# Side-chain replacements in a nanobody against a pimeloyl-ACP methyl ester carboxylesterase

A helical proline, flanked by binder tyrosines, was the most distinctive residue of the site studied on this pimeloyl-ACP methyl ester carboxylesterase from Actinomycetota. All structures and outcomes described here were computed rather than measured.

Target sequence: MKVDINGTTLHYVEAGTRGEPILLVHGFPETSYAFHRVMPLLAGNHRVFAVDLRGFGDSAAGDNDSATAAEDLHQLIAHFGVGPVHLVGQDIAGGAVYRLAATHPEDVRTLIAVEMGLAGYGLEALADVTHGGAWHIGVLAAPGVPEMLLAGHEREFLEYLLPAGDVGEFARTYARPGGWRGAAGLYRSMLREGDELRALPTLTMPVLAVGPFAVATMRQVAQQVTAVELDGVGHYVALEAPERLAHAVLDFIRGC

Starting nanobody (VHH), numbered sequentially along the chain: QVQLVESGGGLVQPGGSLRLSCAASGRLEGLGGPYYMAWFRQAPGQGLEAVATILNVGGITYYADSVKGRFTISRDNSKNTLYLQMNSLRAEDTAVYYCAARGFFNRRHSYWGQGTLVTVSS

Structure prediction before any mutation:
Amino acid sequence: MKVDINGTTLHYVEAGTRGEPILLVHGFPETSYAFHRVMPLLAGNHRVFAVDLRGFGDSAAGDNDSATAAEDLHQLIAHFGVGPVHLVGQDIAGGAVYRLAATHPEDVRTLIAVEMGLAGYGLEALADVTHGGAWHIGVLAAPGVPEMLLAGHEREFLEYLLPAGDVGEFARTYARPGGWRGAAGLYRSMLREGDELRALPTLTMPVLAVGPFAVATMRQVAQQVTAVELDGVGHYVALEAPERLAHAVLDFIRGC
Amino acid sequence: QVQLVESGGGLVQPGGSLRLSCAASGRLEGLGGPYYMAWFRQAPGQGLEAVATILNVGGITYYADSVKGRFTISRDNSKNTLYLQMNSLRAEDTAVYYCAARGFFNRRHSYWGQGTLVTVSS
Repeated sequence: MKVDINGTTLHYVEAGTRGEPILLVHGFPETSYAFHRVMPLLAGNHRVFAVDLRGFGDSAAGDNDSATAAEDLHQLIAHFGVGPVHLVGQDIAGGAVYRLAATHPEDVRTLIAVEMGLAGYGLEALADVTHGGAWHIGVLAAPGVPEMLLAGHEREFLEYLLPAGDVGEFARTYARPGGWRGAAGLYRSMLREGDELRALPTLTMPVLAVGPFAVATMRQVAQQVTAVELDGVGHYVALEAPERLAHAVLDFIRGC
Repeated sequence: QVQLVESGGGLVQPGGSLRLSCAASGRLEGLGGPYYMAWFRQAPGQGLEAVATILNVGGITYYADSVKGRFTISRDNSKNTLYLQMNSLRAEDTAVYYCAARGFFNRRHSYWGQGTLVTVSS
């Protein structure tokens, strides 16, 4: 399904017909397809939405940054007309979902932070190659460099990053004209937004943090943090352990 | 190839302290990016429990609730060594403690030590 909001067209997938709404927000290098196994497990008790962020998946190609992505999500929630959501964010989506929760708390029943960090709270350090950081963050953030190095190599690059399976679907939309611009924009905003995020208010809604990085981050910015580590599960939780992620989300929501 | 070797386990009275060490040999940089190092433990008749975790960049740490405030994880990059400082030890801390390393993004490169026994008893 597609909707025109905030000067772009966003694609989203919907499942379920009743219960408190859940909005699932993917990170890099994924799309809403990351949640295709999680959504049916949630849809029995909830109305579930999974969005392709601006510049990702089947949403319109083009530039993005975390502040623009947060406004997109705010307007998307209003478009759904379902009231406040349980907001699930992964990875690079962290800046956007945190901005949304902090500036529009009326939109967010709970925040579920999955393997995500925040600029200003340690996330930038992942770019530090002198201590073994991720070289690809620099490639994505450098203007023109993703197109120069990754165009025509989408599958190979995603095979390097992702666990086995489903690489073709994620690779498909990166191969389109302008397909790297959204991801590049989010990584550029990640590297510069630390002071802006530190200026935002502490979150008062309940937070679930999944994974050690998310726990360490969310304890710095939220009053009520439930910590979960899914032993044996890596960074791409929705792909690696969809049943365990869904159970953790449902258990957390039920306890609120 | 990465090899992890724990040391520092032993018998200690309740309320005592121990410092575990984990010497890493080989190229942890070969994990292809950011990586976690962690301490896990297994008490008799129990499953494996994550105790403390540290990311190689940014000073990010995680502690299980059962040890928070009592245990401290740290690294010495010049010695390629992970530490666990265990204070205010309790009988329930009795376990075999394992050092582990794994990629932040890529789980194919997970490495484990052989373990070191910690016994806390009167």

Each trial modified the baseline, the best design up to that point, and was judged against it.

## Trial 1: G33->T/T61->I

The G33->T/T61->I variant was predicted to be better able to bind the target, and became the baseline. In CDR1, G33 had only grazed target G132 and G133, whereas T33 packed against G132 and hydrogen-bonded to the G133 backbone. CDR2 position 61 still just brushed target A216. New hydrogen bonds from binder N56 and Y63 may have helped, but neither replacement could be credited alone.

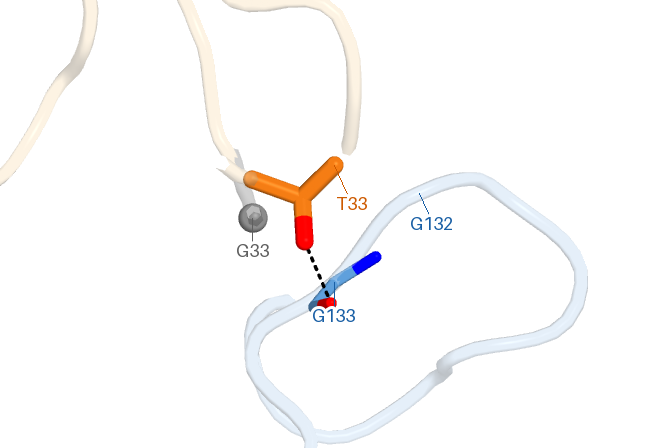
G33->T beside target G132 and G133, with the old residue gray, the new orange and the target blue. Only one of the repeated predictions is pictured each time, with dashes for its possible hydrogen bonds; some don't hold up in repeat predictions, and the text doesn't count them.

## Trial 2: T33->L/V57->Q

After T33->L/V57->Q, the binder showed a large loss in predicted affinity, and the baseline stood. Leucine gave up threonine's hydrogen bond and scarcely reached the target glycines. In CDR2, V57 had rested against target A125, L126 and H131, while the polar Q57 met H131 and G132. Leaving the nonpolar pair plausibly added to the cost.

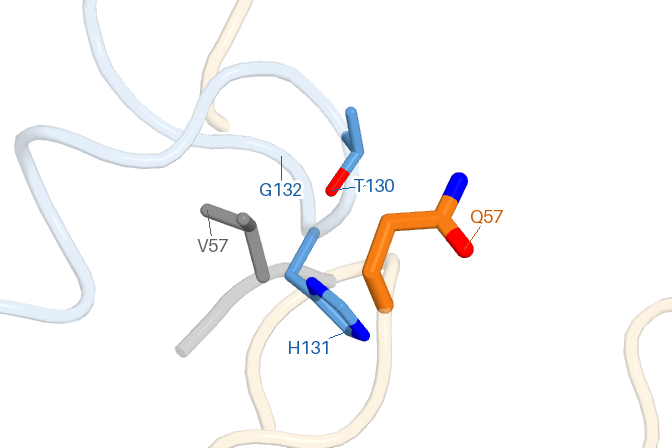
V57->Q near target T130, H131 and G132, with the old binder laid onto the new pose.

## Trial 3: P34->L/R107->S

The binder bearing P34->L/R107->S was modelled as engaging the target less tightly, and was set aside. In CDR1, L34 kept proline's contact with target L126 but exchanged G133 and A134 for G132, and binder T33 lost its hydrogen bond. In CDR3, S107 hydrogen-bonded to target E240 but retained only V233 of the G232–G234 stretch that arginine had covered. Either disturbance could have been responsible.

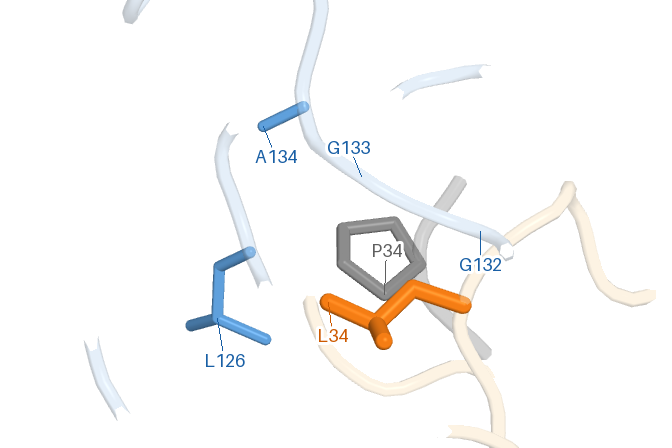
P34->L among target L126, G132, G133 and A134.

## Trial 4: F105->L/R107->L

F105->L/R107->L had essentially no effect on computed binding and was not kept. In CDR3, L105 lost phenylalanine's contacts with target A134 and H136, but held H235 and Y236 and formed a main-chain hydrogen bond with H235. L107 covered target G232–G234 without arginine's hydrogen bond, suggesting that nonpolar packing could serve there.

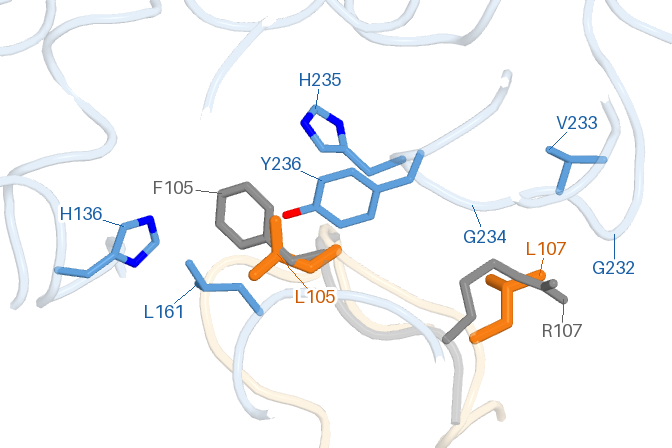
F105->L/R107->L with target H136 and G232 through Y236.

## Trial 5: I61->T/F105->Y/R107->P

Compared with the baseline, I61->T/F105->Y/R107->P produced roughly equivalent predicted binding, so nothing was carried forward. Y105 preserved the ring's packing against target A134, H136, H235 and Y236 and added a main-chain hydrogen bond to H235. P107 lay along target G232–G234 but lost the hydrogen bond to G232, while position 61 remained peripheral. Gains and losses may have cancelled.

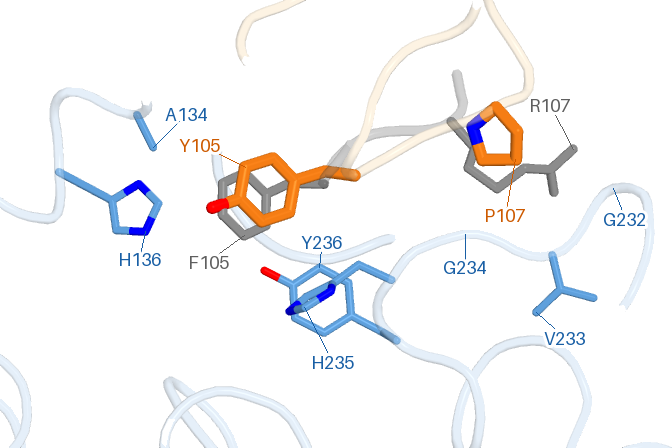
F105->Y/R107->P with target A134, H136 and G232 through Y236.

## Trial 6: I61->P/F104->H/F105->H

The I61->P/F104->H/F105->H variant was expected to be far less able to bind, and was discarded. It could not be placed reliably, so its contacts were unknown. Binder F104 had packed against target L126, F213 and H235, and more polar rings at 104 and 105 may have suited this surface poorly. Proline could also have distorted CDR2.

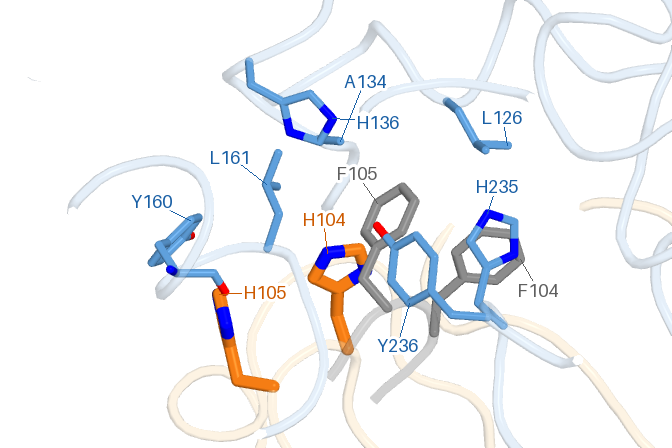
F104->H/F105->H laid onto the earlier design's pose, near target L126, H136, H235 and Y236.

## Trial 7: T53->M/F105->Y

After T53->M/F105->Y, the binder gained predicted affinity, and both replacements entered the baseline. In CDR2, M53 met target P212 as threonine had, perhaps fitting the proline ring better with its longer, nonpolar chain. Y105 kept the aromatic contacts and again bonded to the target H235 backbone, while binder R102 gained a salt bridge with target D231. The individual contributions were not separated.

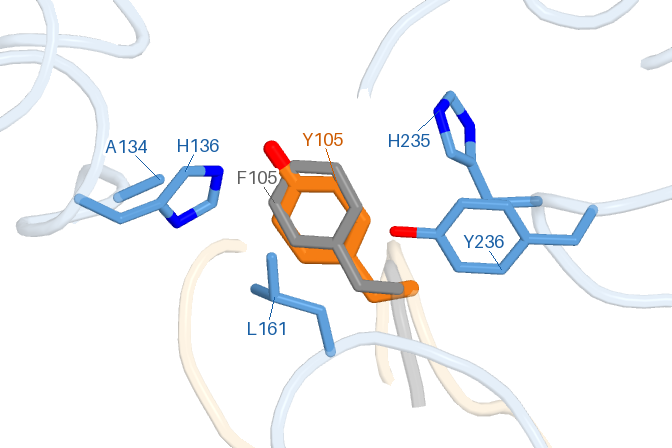
F105->Y against target A134, H136, H235 and Y236.

## Trial 8: T33->G/R107->P/H109->K

The binder bearing T33->G/R107->P/H109->K was computed to engage the target more tightly, and became the baseline. G33 surrendered threonine's packing and hydrogen bond. R107 had by now formed salt bridges with target E115 and E229, whereas P107 simply lay against G232–G234, and binder R102 switched from target D231 to E229. Position 109 made no lasting contact either way. The contacts did not readily explain the gain, although proline may have stiffened CDR3.

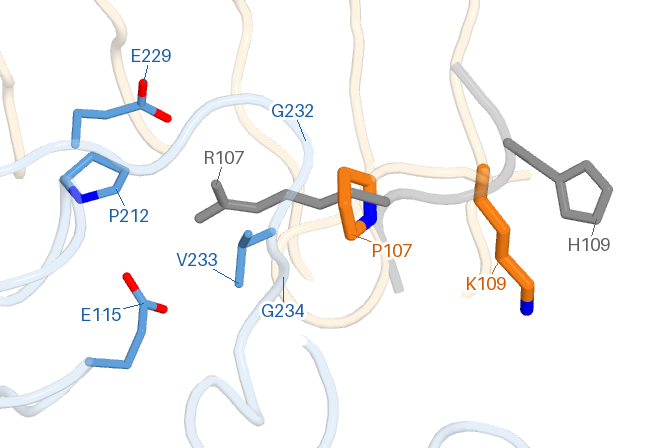
R107->P/H109->K with target E115, P212, E229 and G232 through G234.

## Trial 9: M53->T/I61->T

M53->T/I61->T was strongly unfavorable for predicted binding, and the baseline was retained. Unlike methionine, T53 had no stable contact with target P212 in this background, while position 61 skimmed target A216 as before. The lost packing was the likelier cause, though it was not tested alone.

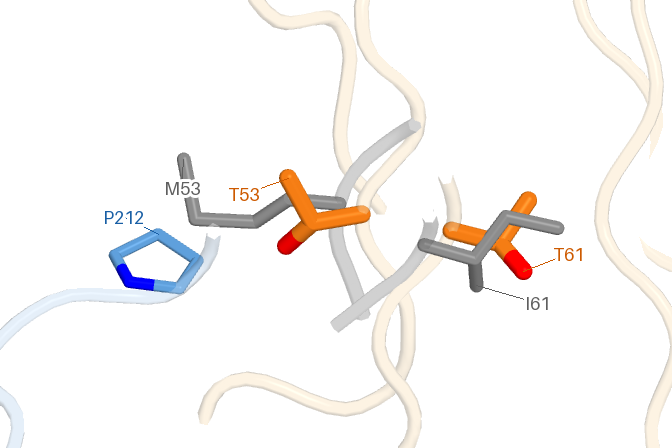
M53->T/I61->T with target P212.

## Trial 10: I60->Y/P107->H

Relative to the baseline, I60->Y/P107->H produced looser modelled binding and was dropped. In CDR2, I60 had touched target F213, and Y60 spread further, hydrogen-bonding to the backbone of target Y121 and L123. However, H107 left target G232 and V233 for E240, binder F104 lost target L126, and binder Y105 lost its bond to target H235. The disruption of CDR3 apparently outweighed the added contacts.

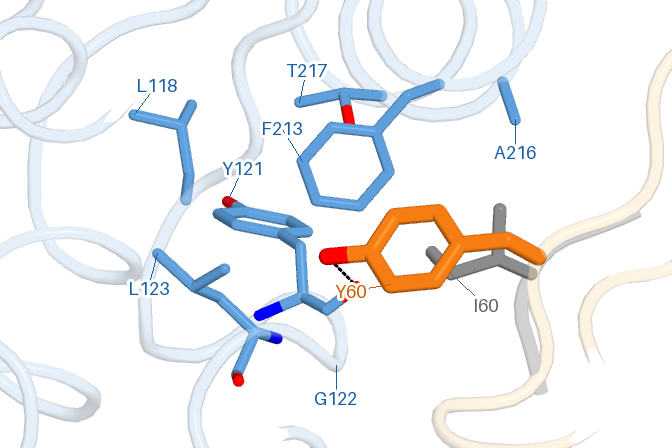
I60->Y among target Y121, G122, L123, F213, A216 and T217.

## Trial 11: P34->W/Y36->M/V57->N

The P34->W/Y36->M/V57->N variant was predicted to bind far more weakly and was not adopted. No dependable pose emerged to explain this. Binder P34 and V57 had shared target L126, while Y36 had packed against target P212 and hydrogen-bonded to the F213 backbone. Tryptophan's bulk, the missing tyrosine or asparagine's polarity could each have interfered.

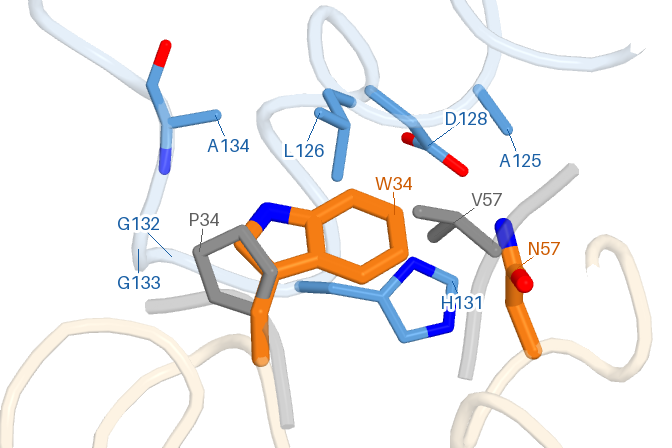
P34->W/V57->N with target A125, L126 and H131 through A134.

## Trial 12: M53->V/L55->S/Y105->T

After M53->V/L55->S/Y105->T, expected affinity fell sharply, leaving the baseline unchanged. The variant's placement was uncertain. Binder L55 had been marginal, but valine may have been too short for target P212, and threonine too small to span target H136 and Y236 as tyrosine had.

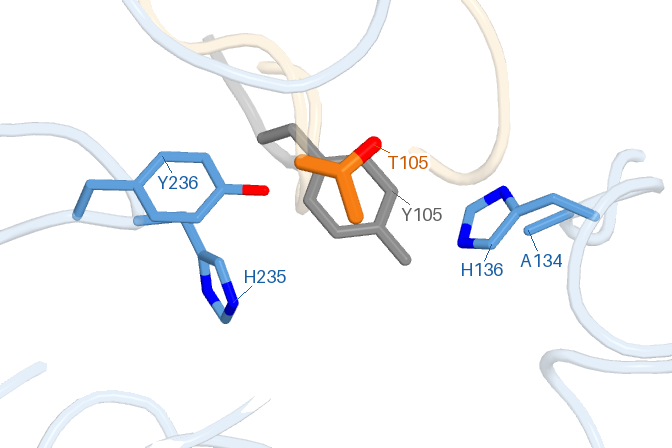
Y105->T with target A134, H136, H235 and Y236.

## Trial 13: Y62->L/P107->L

The binder bearing Y62->L/P107->L was modelled as holding the target much less tightly, and was rejected. In CDR2, L62 kept target P212 and V215 but lost E229, as did binder R102. Binder Y63 and K68 also lost contacts with target R219. Since L107 reproduced proline's contacts, suspicion fell on position 62, although lost CDR3 rigidity remained possible.

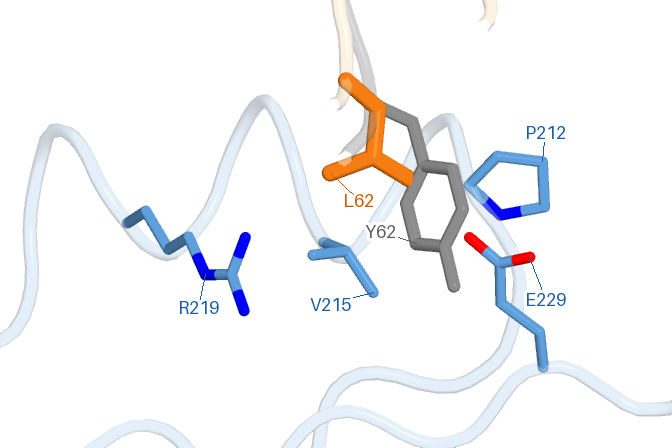
Y62->L near target P212, V215, R219 and E229.

## Trial 14: I61->T/N106->D

I61->T/N106->D left predicted binding about the same and was not retained. Position 61 stayed at the fringe of target A216, and neither residue at binder position 106 engaged the target consistently. The salt bridge from binder R102 to target E229 disappeared, suggesting that it was dispensable.

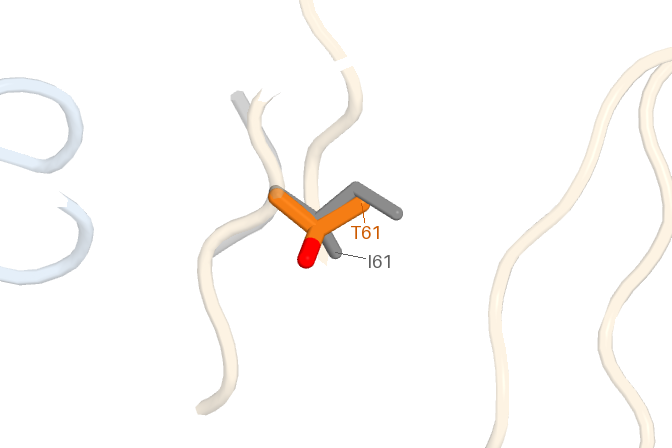
I61->T, with no target residue near enough to be drawn.

## The resulting design and the target's preferences

The best design came from trial 8. It carried T53->M/T61->I/F105->Y/R107->P/H109->K, had a confidently modelled interface and was predicted to bind far better than the starting nanobody.

Final sequence: QVQLVESGGGLVQPGGSLRLSCAASGRLEGLGGPYYMAWFRQAPGQGLEAVAMILNVGGIIYYADSVKGRFTISRDNSKNTLYLQMNSLRAEDTAVYYCAARGFYNPRKSYWGQGTLVTVSS

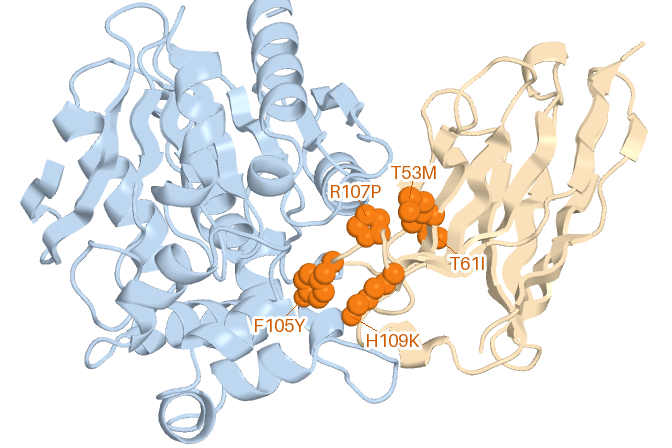
The final complex, with the target pale blue, the binder pale orange and side chains differing from the start as orange spheres.

Because replacements always came in groups, preferences at single positions remained inferences. The predictions favored enclosing target P212 with binder Y36, Y62 and a long nonpolar side chain at 53, and meeting target L126 with the compact, nonpolar P34 and V57. In CDR3, they favored phenylalanine at 104 and tyrosine at 105 beside target H235, with proline at 107 along target G232–G234, although phenylalanine or leucine at 105 also appeared workable. Binder I60 against target F213 and the salt bridge from binder D65 to target R219 extended the interface.

The predictions disfavored combinations that shortened 53 or 62, enlarged 34, or put polar residues at 57 and 104 or histidine or threonine at 105. Extra hydrogen bonds did not reliably compensate for disturbed packing.